# Designing a minibinder for a Photorhabdus DUF2513 protein

The target is a DUF2513 domain-containing protein from Photorhabdus.

Target sequence: MSTTNIEKFNEIVGIIFGKLYESFPLKIDLLSIEIIGEPLQYSDGTYSDELCTTVEDHRFFLDTVDWLMTNGYLAGTMSSAGCHRAVFIGLG

Starting binder sequence: SRRAALRALYKVLIKMRQEGKDEEPISGMIRSTQLYLFKNVLGLSKEQAKELIDEMMEIFDEIKDMDLSDEDKEEIAEEMAEIVEEFLEQQ

Modelled complex:
């Protein structure tokens, strides 16, 4: 992630909209761990197959999605894991 | 189809531009979305993506202060989708 909240926000939005584009017109789940998760690095420098994130980054992701929903750019249902059945708003 | 998906995306970005007008974070979101799309989904180089983004941002700047109907937004989104597809064909 970049150094500022605005840069983090922009990066997350770009990924979200890219995924909605790729799946168009199907509704998809936008799960925090899948979008912002990073491979866990072991002490020997190798990487786990598992993805992880911090509580802070997870909450920032959820707030970003909530902002997009509140301002009318995407629809879906928020959960503790992300946004379910997400789709662009205004599709006719 | 790719054209329909592009239209849907650009409709959302046009809405975002119109509602956000002069706000800097809105420009950043629009640029970031296009950068991700062009590079990661459509396979353009960084240089190609920047060239196309610059062209598209000129359109976004032109419309930000216009009073656009929903029909106008749909038409502009279709034109922008066409620009992207024509650019891809030239590469």

All structures and binding changes here are computational predictions, not experimental observations.

## The target's aromatic patch and its edges

Q: In the starting binder, the first parent, V12 packs against target F17, Y73 and F88, G28 grazes target N10, and L37 rests on target Y21. Does V12W+G28R+L37V impair binding?

A: Yes, predicted binding is severely impaired, and the parent stays. The model cannot place this variant reliably. Tryptophan may be too bulky for valine's space, but no edit can be blamed individually.

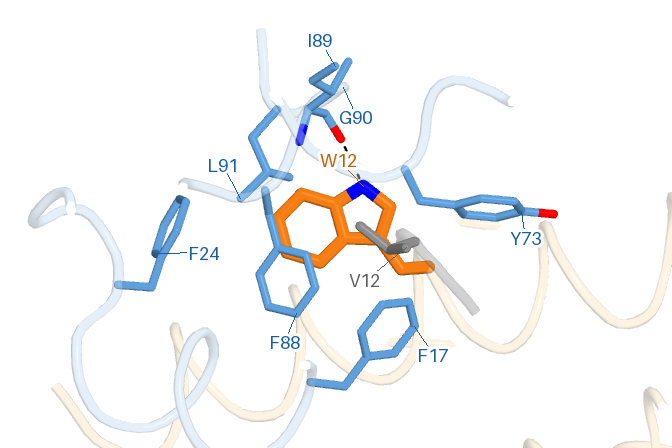
V12W near target F17, Y73 and F88, with the old side chain gray, the new one orange and target residues blue. Each close-up shows one of several predicted models, with close polar atoms joined by dashes; the text follows the consensus of the predictions, so the two can differ.

Q: Binder E19 hydrogen-bonds to target Y73. Does E19F leave affinity intact?

A: No, predicted affinity drops, so glutamate stays. The phenylalanine only brushes target N71 and Y73, although binder P25 gains contact with target I6. The ring probably gives up a hydrogen bond without finding enough packing in return.

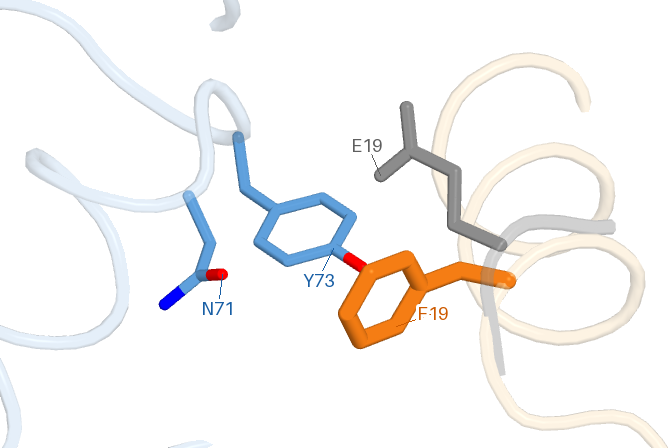
E19F beside target N71 and Y73.

Q: Binder L37, in helix 2, lies against the ring of target Y21. What's the binding verdict on L37E?

A: Very unfavorable: the model predicts much weaker binding and finds no convincing complex. Covering a carboxylate with an aromatic ring costs it its water, which likely explains why glutamate cannot replace leucine here. L37 stays.

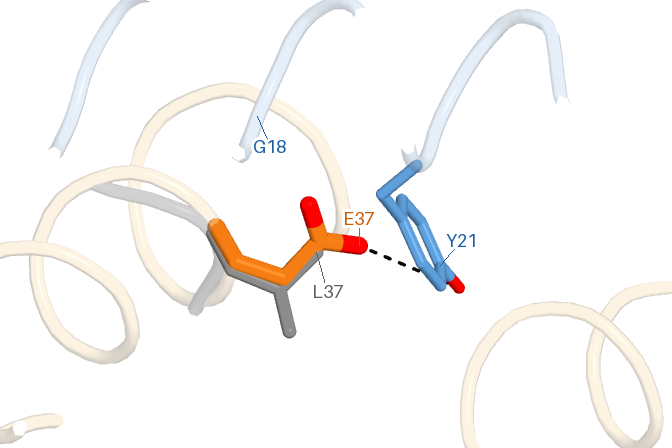
L37E with target G18 and Y21.

Q: Binder V12 and M16 both touch target F17 and Y73, and V12 also reaches F88. Does V12T+M16L impair binding?

A: Yes, predicted binding is impaired, and neither edit is kept. T12 loses target Y73, while L16 and binder L9 both lose target F17. A more polar residue at 12 and a shorter reach at 16 may each loosen the packing.

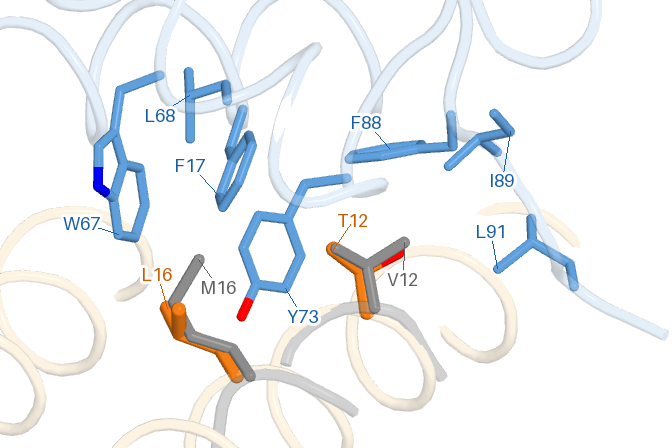
V12T+M16L among target residues including F17, Y73 and F88.

## Helix 2 and the surface around target Y21

Q: Binder Q34, in helix 2, has no lasting contact with the target. Does Q34N leave affinity intact?

A: Predicted affinity actually increases, and this variant becomes the parent. N34 has no lasting target contact either, so the contacts do not explain the gain.

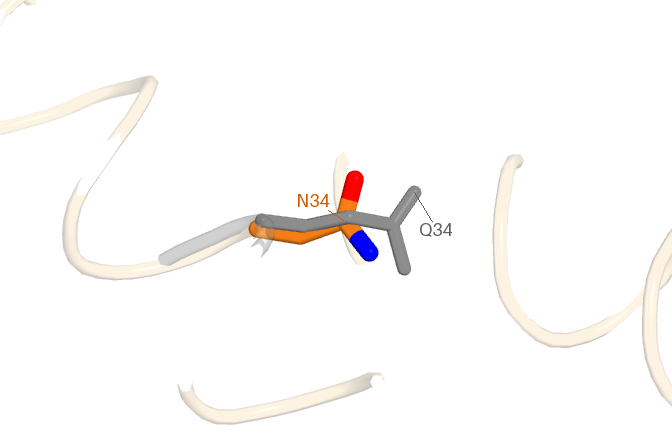
Q34N, with no target residue near enough to be drawn.

Q: In this parent, binder L9 packs against target F17 and F88. What's the binding verdict on L9A?

A: Unfavorable: binding is predicted to weaken, so leucine stays. Alanine keeps target F88 but loses F17, and the backbone hydrogen bond between binder M29 and target N10 disappears. A methyl group probably leaves too much space unfilled between the rings.

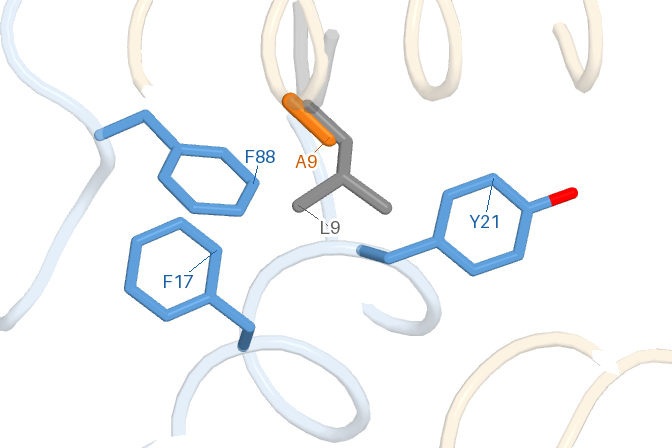
L9A with target F17, Y21 and F88.

Q: Along helix 2, binder G28 skims target N10, Y36 lies over target G14, I15 and G18, and L37 meets target Y21. Does G28T+Y36F+L37W impair binding?

A: Yes, the predicted loss is large, and the parent is unchanged. No dependable bound structure emerges. Tryptophan may crowd target Y21, but the added side chain at 28 or the missing hydroxyl at 36 could also matter.

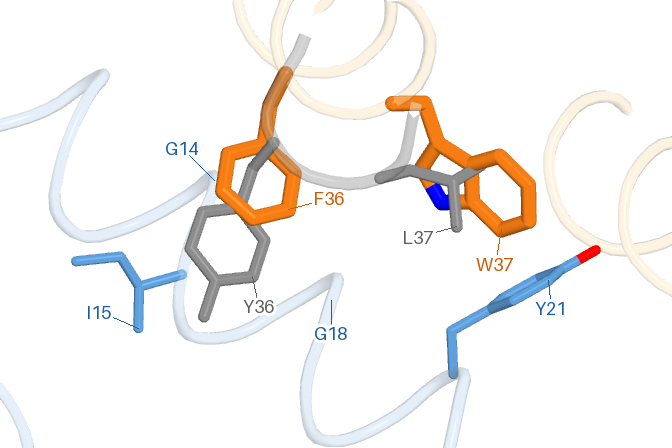
Y36F+L37W facing target G14, I15, G18 and Y21.

Q: Binder A5 touches target Y21 and F24, V12 sits against target F17, Y73 and F88, and E78, in helix 4, makes no persistent target contact. Does A5K+V12I+E78D leave affinity intact?

A: It does better: predicted affinity rises, and all three edits enter the parent. K5 keeps alanine's contacts and adds a hydrogen bond to the backbone of target E22. I12 keeps valine's contacts and reaches target L91, binder L9 regains target Y21, and D78 still has no steady partner. Lysine's reach and isoleucine's extra carbon are plausible contributors, though their effects cannot be separated.

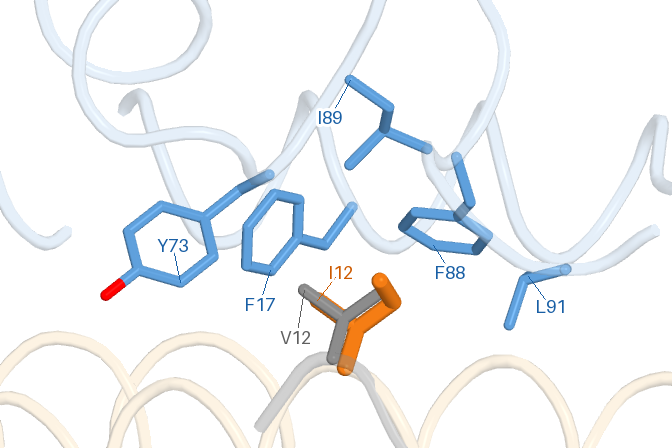
V12I among target F17, Y73, F88, I89 and L91.

## The binding face of helix 1

Q: Binder K5 now lies along target Y21 and F24 and hydrogen-bonds to the target E22 backbone. What's the binding verdict on K5R?

A: Indifferent: no real change is predicted, and lysine stays. Arginine makes the same contacts. Both residues offer a long stem for the rings and a charged tip that donates hydrogen bonds, which probably makes them interchangeable here.

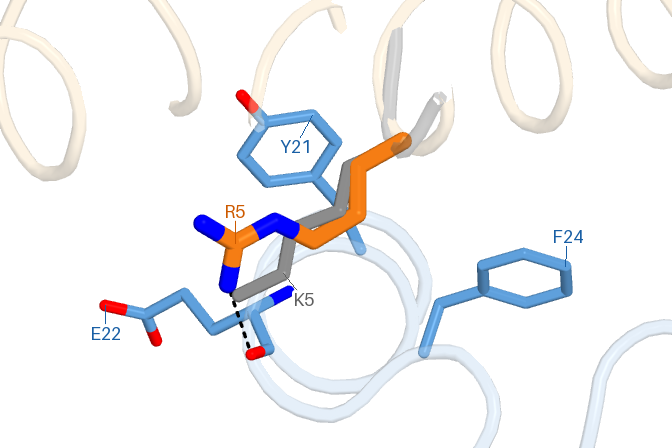
K5R with target Y21, E22 and F24.

Q: Binder M16 spans target F17 and Y73. Does M16I impair binding?

A: Yes, predicted binding is impaired, and methionine stays. Isoleucine touches the same rings, so no lost partner accounts for the result. Flexible, unbranched methionine may simply fit better, which would also agree with the earlier variant containing M16L.

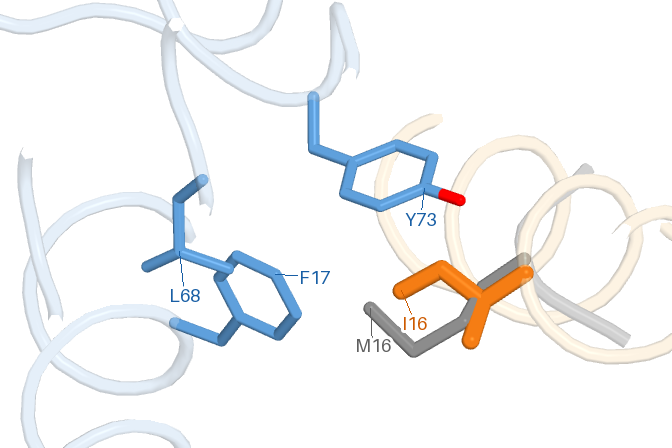
M16I with target F17, L68 and Y73.

Q: Binder K5 packs on target Y21 and F24 and bonds to the E22 backbone, while binder K15 packs on target Y73 and bonds to the G72 backbone. Does K5A+K15I leave affinity intact?

A: No, predicted affinity falls sharply, and both lysines stay. A5 still touches the rings, I15 hardly reaches target Y73, and binder A8 picks up target L91. Neither new side chain can donate a hydrogen bond, and losing these backbone anchors together is the likely cost.

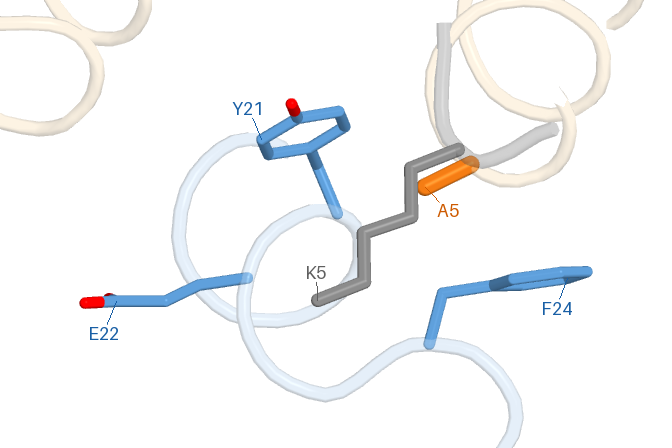
K5A beside target Y21, E22 and F24.

Q: Binder L9 currently contacts target Y21 and F88, and M16 contacts target F17 and Y73. What's the binding verdict on L9F+M16Q?

A: Strongly unfavorable: much weaker binding is predicted, with no trustworthy placement of the binder, so neither edit is kept. Phenylalanine may overfill position 9, and glutamine brings a polar amide to a hydrophobic patch. Either could be responsible.

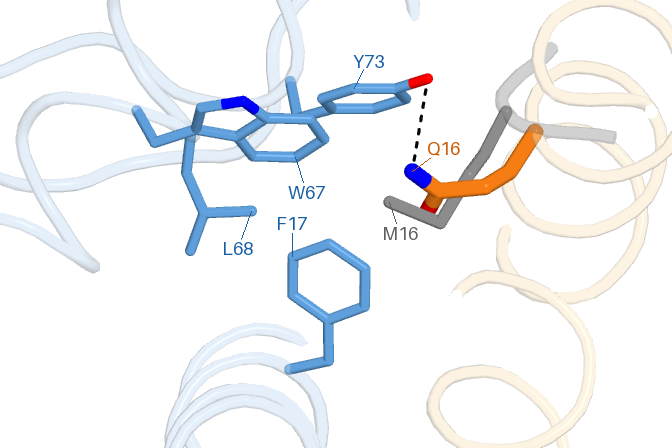
M16Q near target F17, W67, L68 and Y73.

Q: Binder K5 combines packing on target Y21 and F24 with its hydrogen bond to target E22. Does K5L impair binding?

A: Yes, severely in the prediction, and lysine stays. The model no longer settles on a complex. Leucine cannot make the hydrogen bond, but alanine could not either and still gave a modelled interface. Leucine's branched bulk may therefore also fit poorly against the rings.

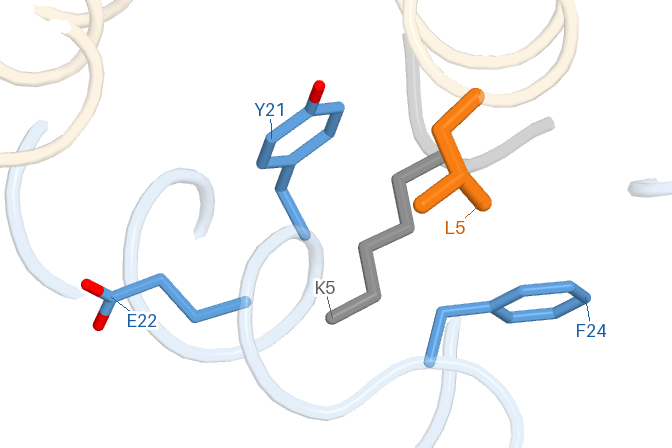
K5L with target Y21, E22 and F24.

Q: Besides K5 at target Y21, E22 and F24, the binder has L6 against target Y21 and G28 just reaching target N10. Does K5M+L6I+G28K leave affinity intact?

A: No, predicted affinity drops steeply, and the parent stands. The binding arrangement is too uncertain to read contacts from. Methionine resembles lysine in length but lacks its charged tip, which may matter, although the other edits prevent a firm conclusion.

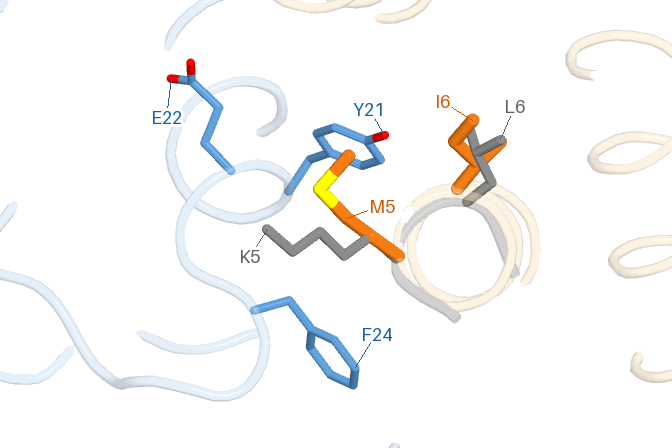
K5M+L6I near target Y21, E22 and F24, with the variant laid onto the parent's pose.

## From target N10 to the C-terminal loop

Q: Binder S32 packs against target N10, which G28 only lightly touches. What's the binding verdict on G28N+S32Q?

A: Very unfavorable: predicted binding is much weaker, and the small residues stay. N28 and Q32 touch target N10 much as their predecessors did, but its hydrogen bond with the binder M29 backbone is lost. Larger side chains may hinder the close approach that this bond needs.

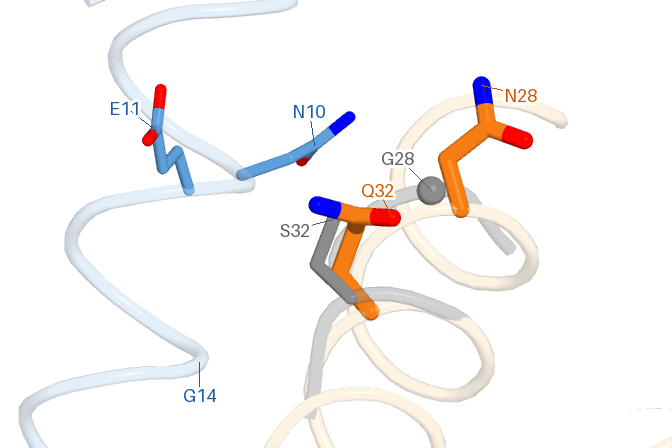
G28N+S32Q with target N10, E11 and G14.

Q: Binder A4 is at the very edge of contact with target F24, and K15 lies on target Y73 while bonding to the G72 backbone. Does A4I+K15R impair binding?

A: No, it improves predicted binding, and both edits carry forward. I4 packs against target F24. R15 keeps lysine's contacts, packs on target G90 and adds hydrogen bonds to the backbone of I89 and G90, while binder A8 gains target L91. Arginine's broad guanidinium group can serve several carbonyls at once, and isoleucine covers more of a ring than alanine does, so both edits may contribute.

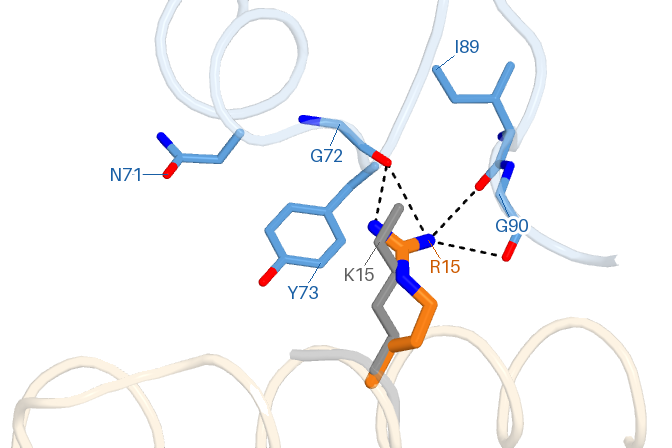
K15R with target N71, G72, Y73, I89 and G90.

Q: Binder L13 packs against target F17. Does L13F leave affinity intact?

A: No, predicted affinity drops greatly, and leucine stays. F13 still meets target F17, but binder I4 and K5 lose target F24, and A8 loses target L91. The larger ring probably shifts helix 1, breaking contacts well away from the edit.

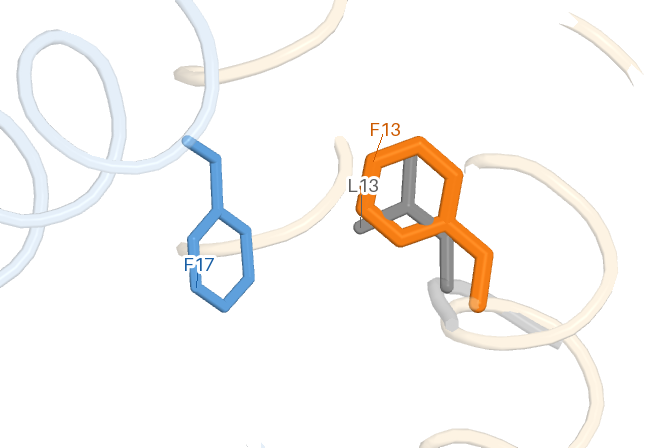
L13F against target F17.

## What this target wants from a binder

The best design carries A4I+A5K+V12I+K15R+Q34N+E78D. It is predicted to bind far better than the starting binder, with a confidently modelled interface.

Final binder sequence: SRRIKLRALYKILIRMRQEGKDEEPISGMIRSTNLYLFKNVLGLSKEQAKELIDEMMEIFDEIKDMDLSDEDKEEIADEMAEIVEEFLEQQ

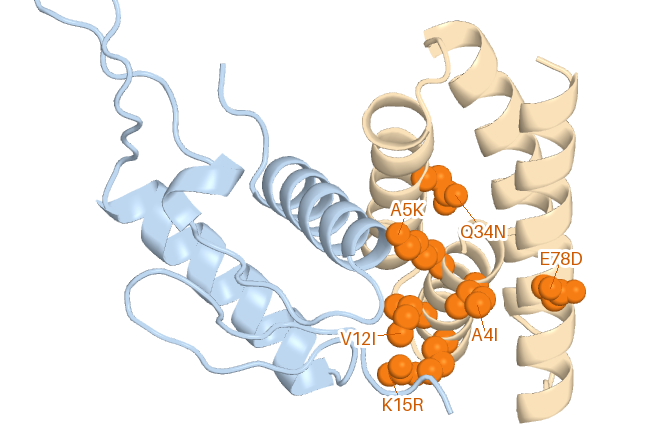
The final complex, with the target pale blue, the binder pale orange and side chains that differ from the start as orange spheres.

The predictions favor a core of medium-sized, nonaromatic hydrophobic side chains against target F17, Y21, Y73 and F88. On the binder, that means leucine at 9, 13 and 37, isoleucine at 12 and methionine at 16. I4 extends the packing to target F24, though it was tested only alongside K15R.

At the edges, they favor long, positively charged side chains that reach the target's backbone: lysine or arginine at binder position 5 for target E22, and arginine at 15 for target G72, I89 and G90. Glutamate is preferred to phenylalanine at 19, and asparagine to glutamine at 34, the latter for no evident reason.

Near target N10, the predictions favor keeping binder G28 and S32 small. Binder M29 packs there against target F9, N10, V13 and W67, and Y36 covers target G14, I15 and G18, although neither was edited alone.

The changes to avoid are an aromatic ring at binder position 13, alanine at 9, isoleucine at 16, glutamate at 37 and leucine at 5. Aromatics at 9, 12 and 37 are also suspect, but they appeared only in combination with other edits.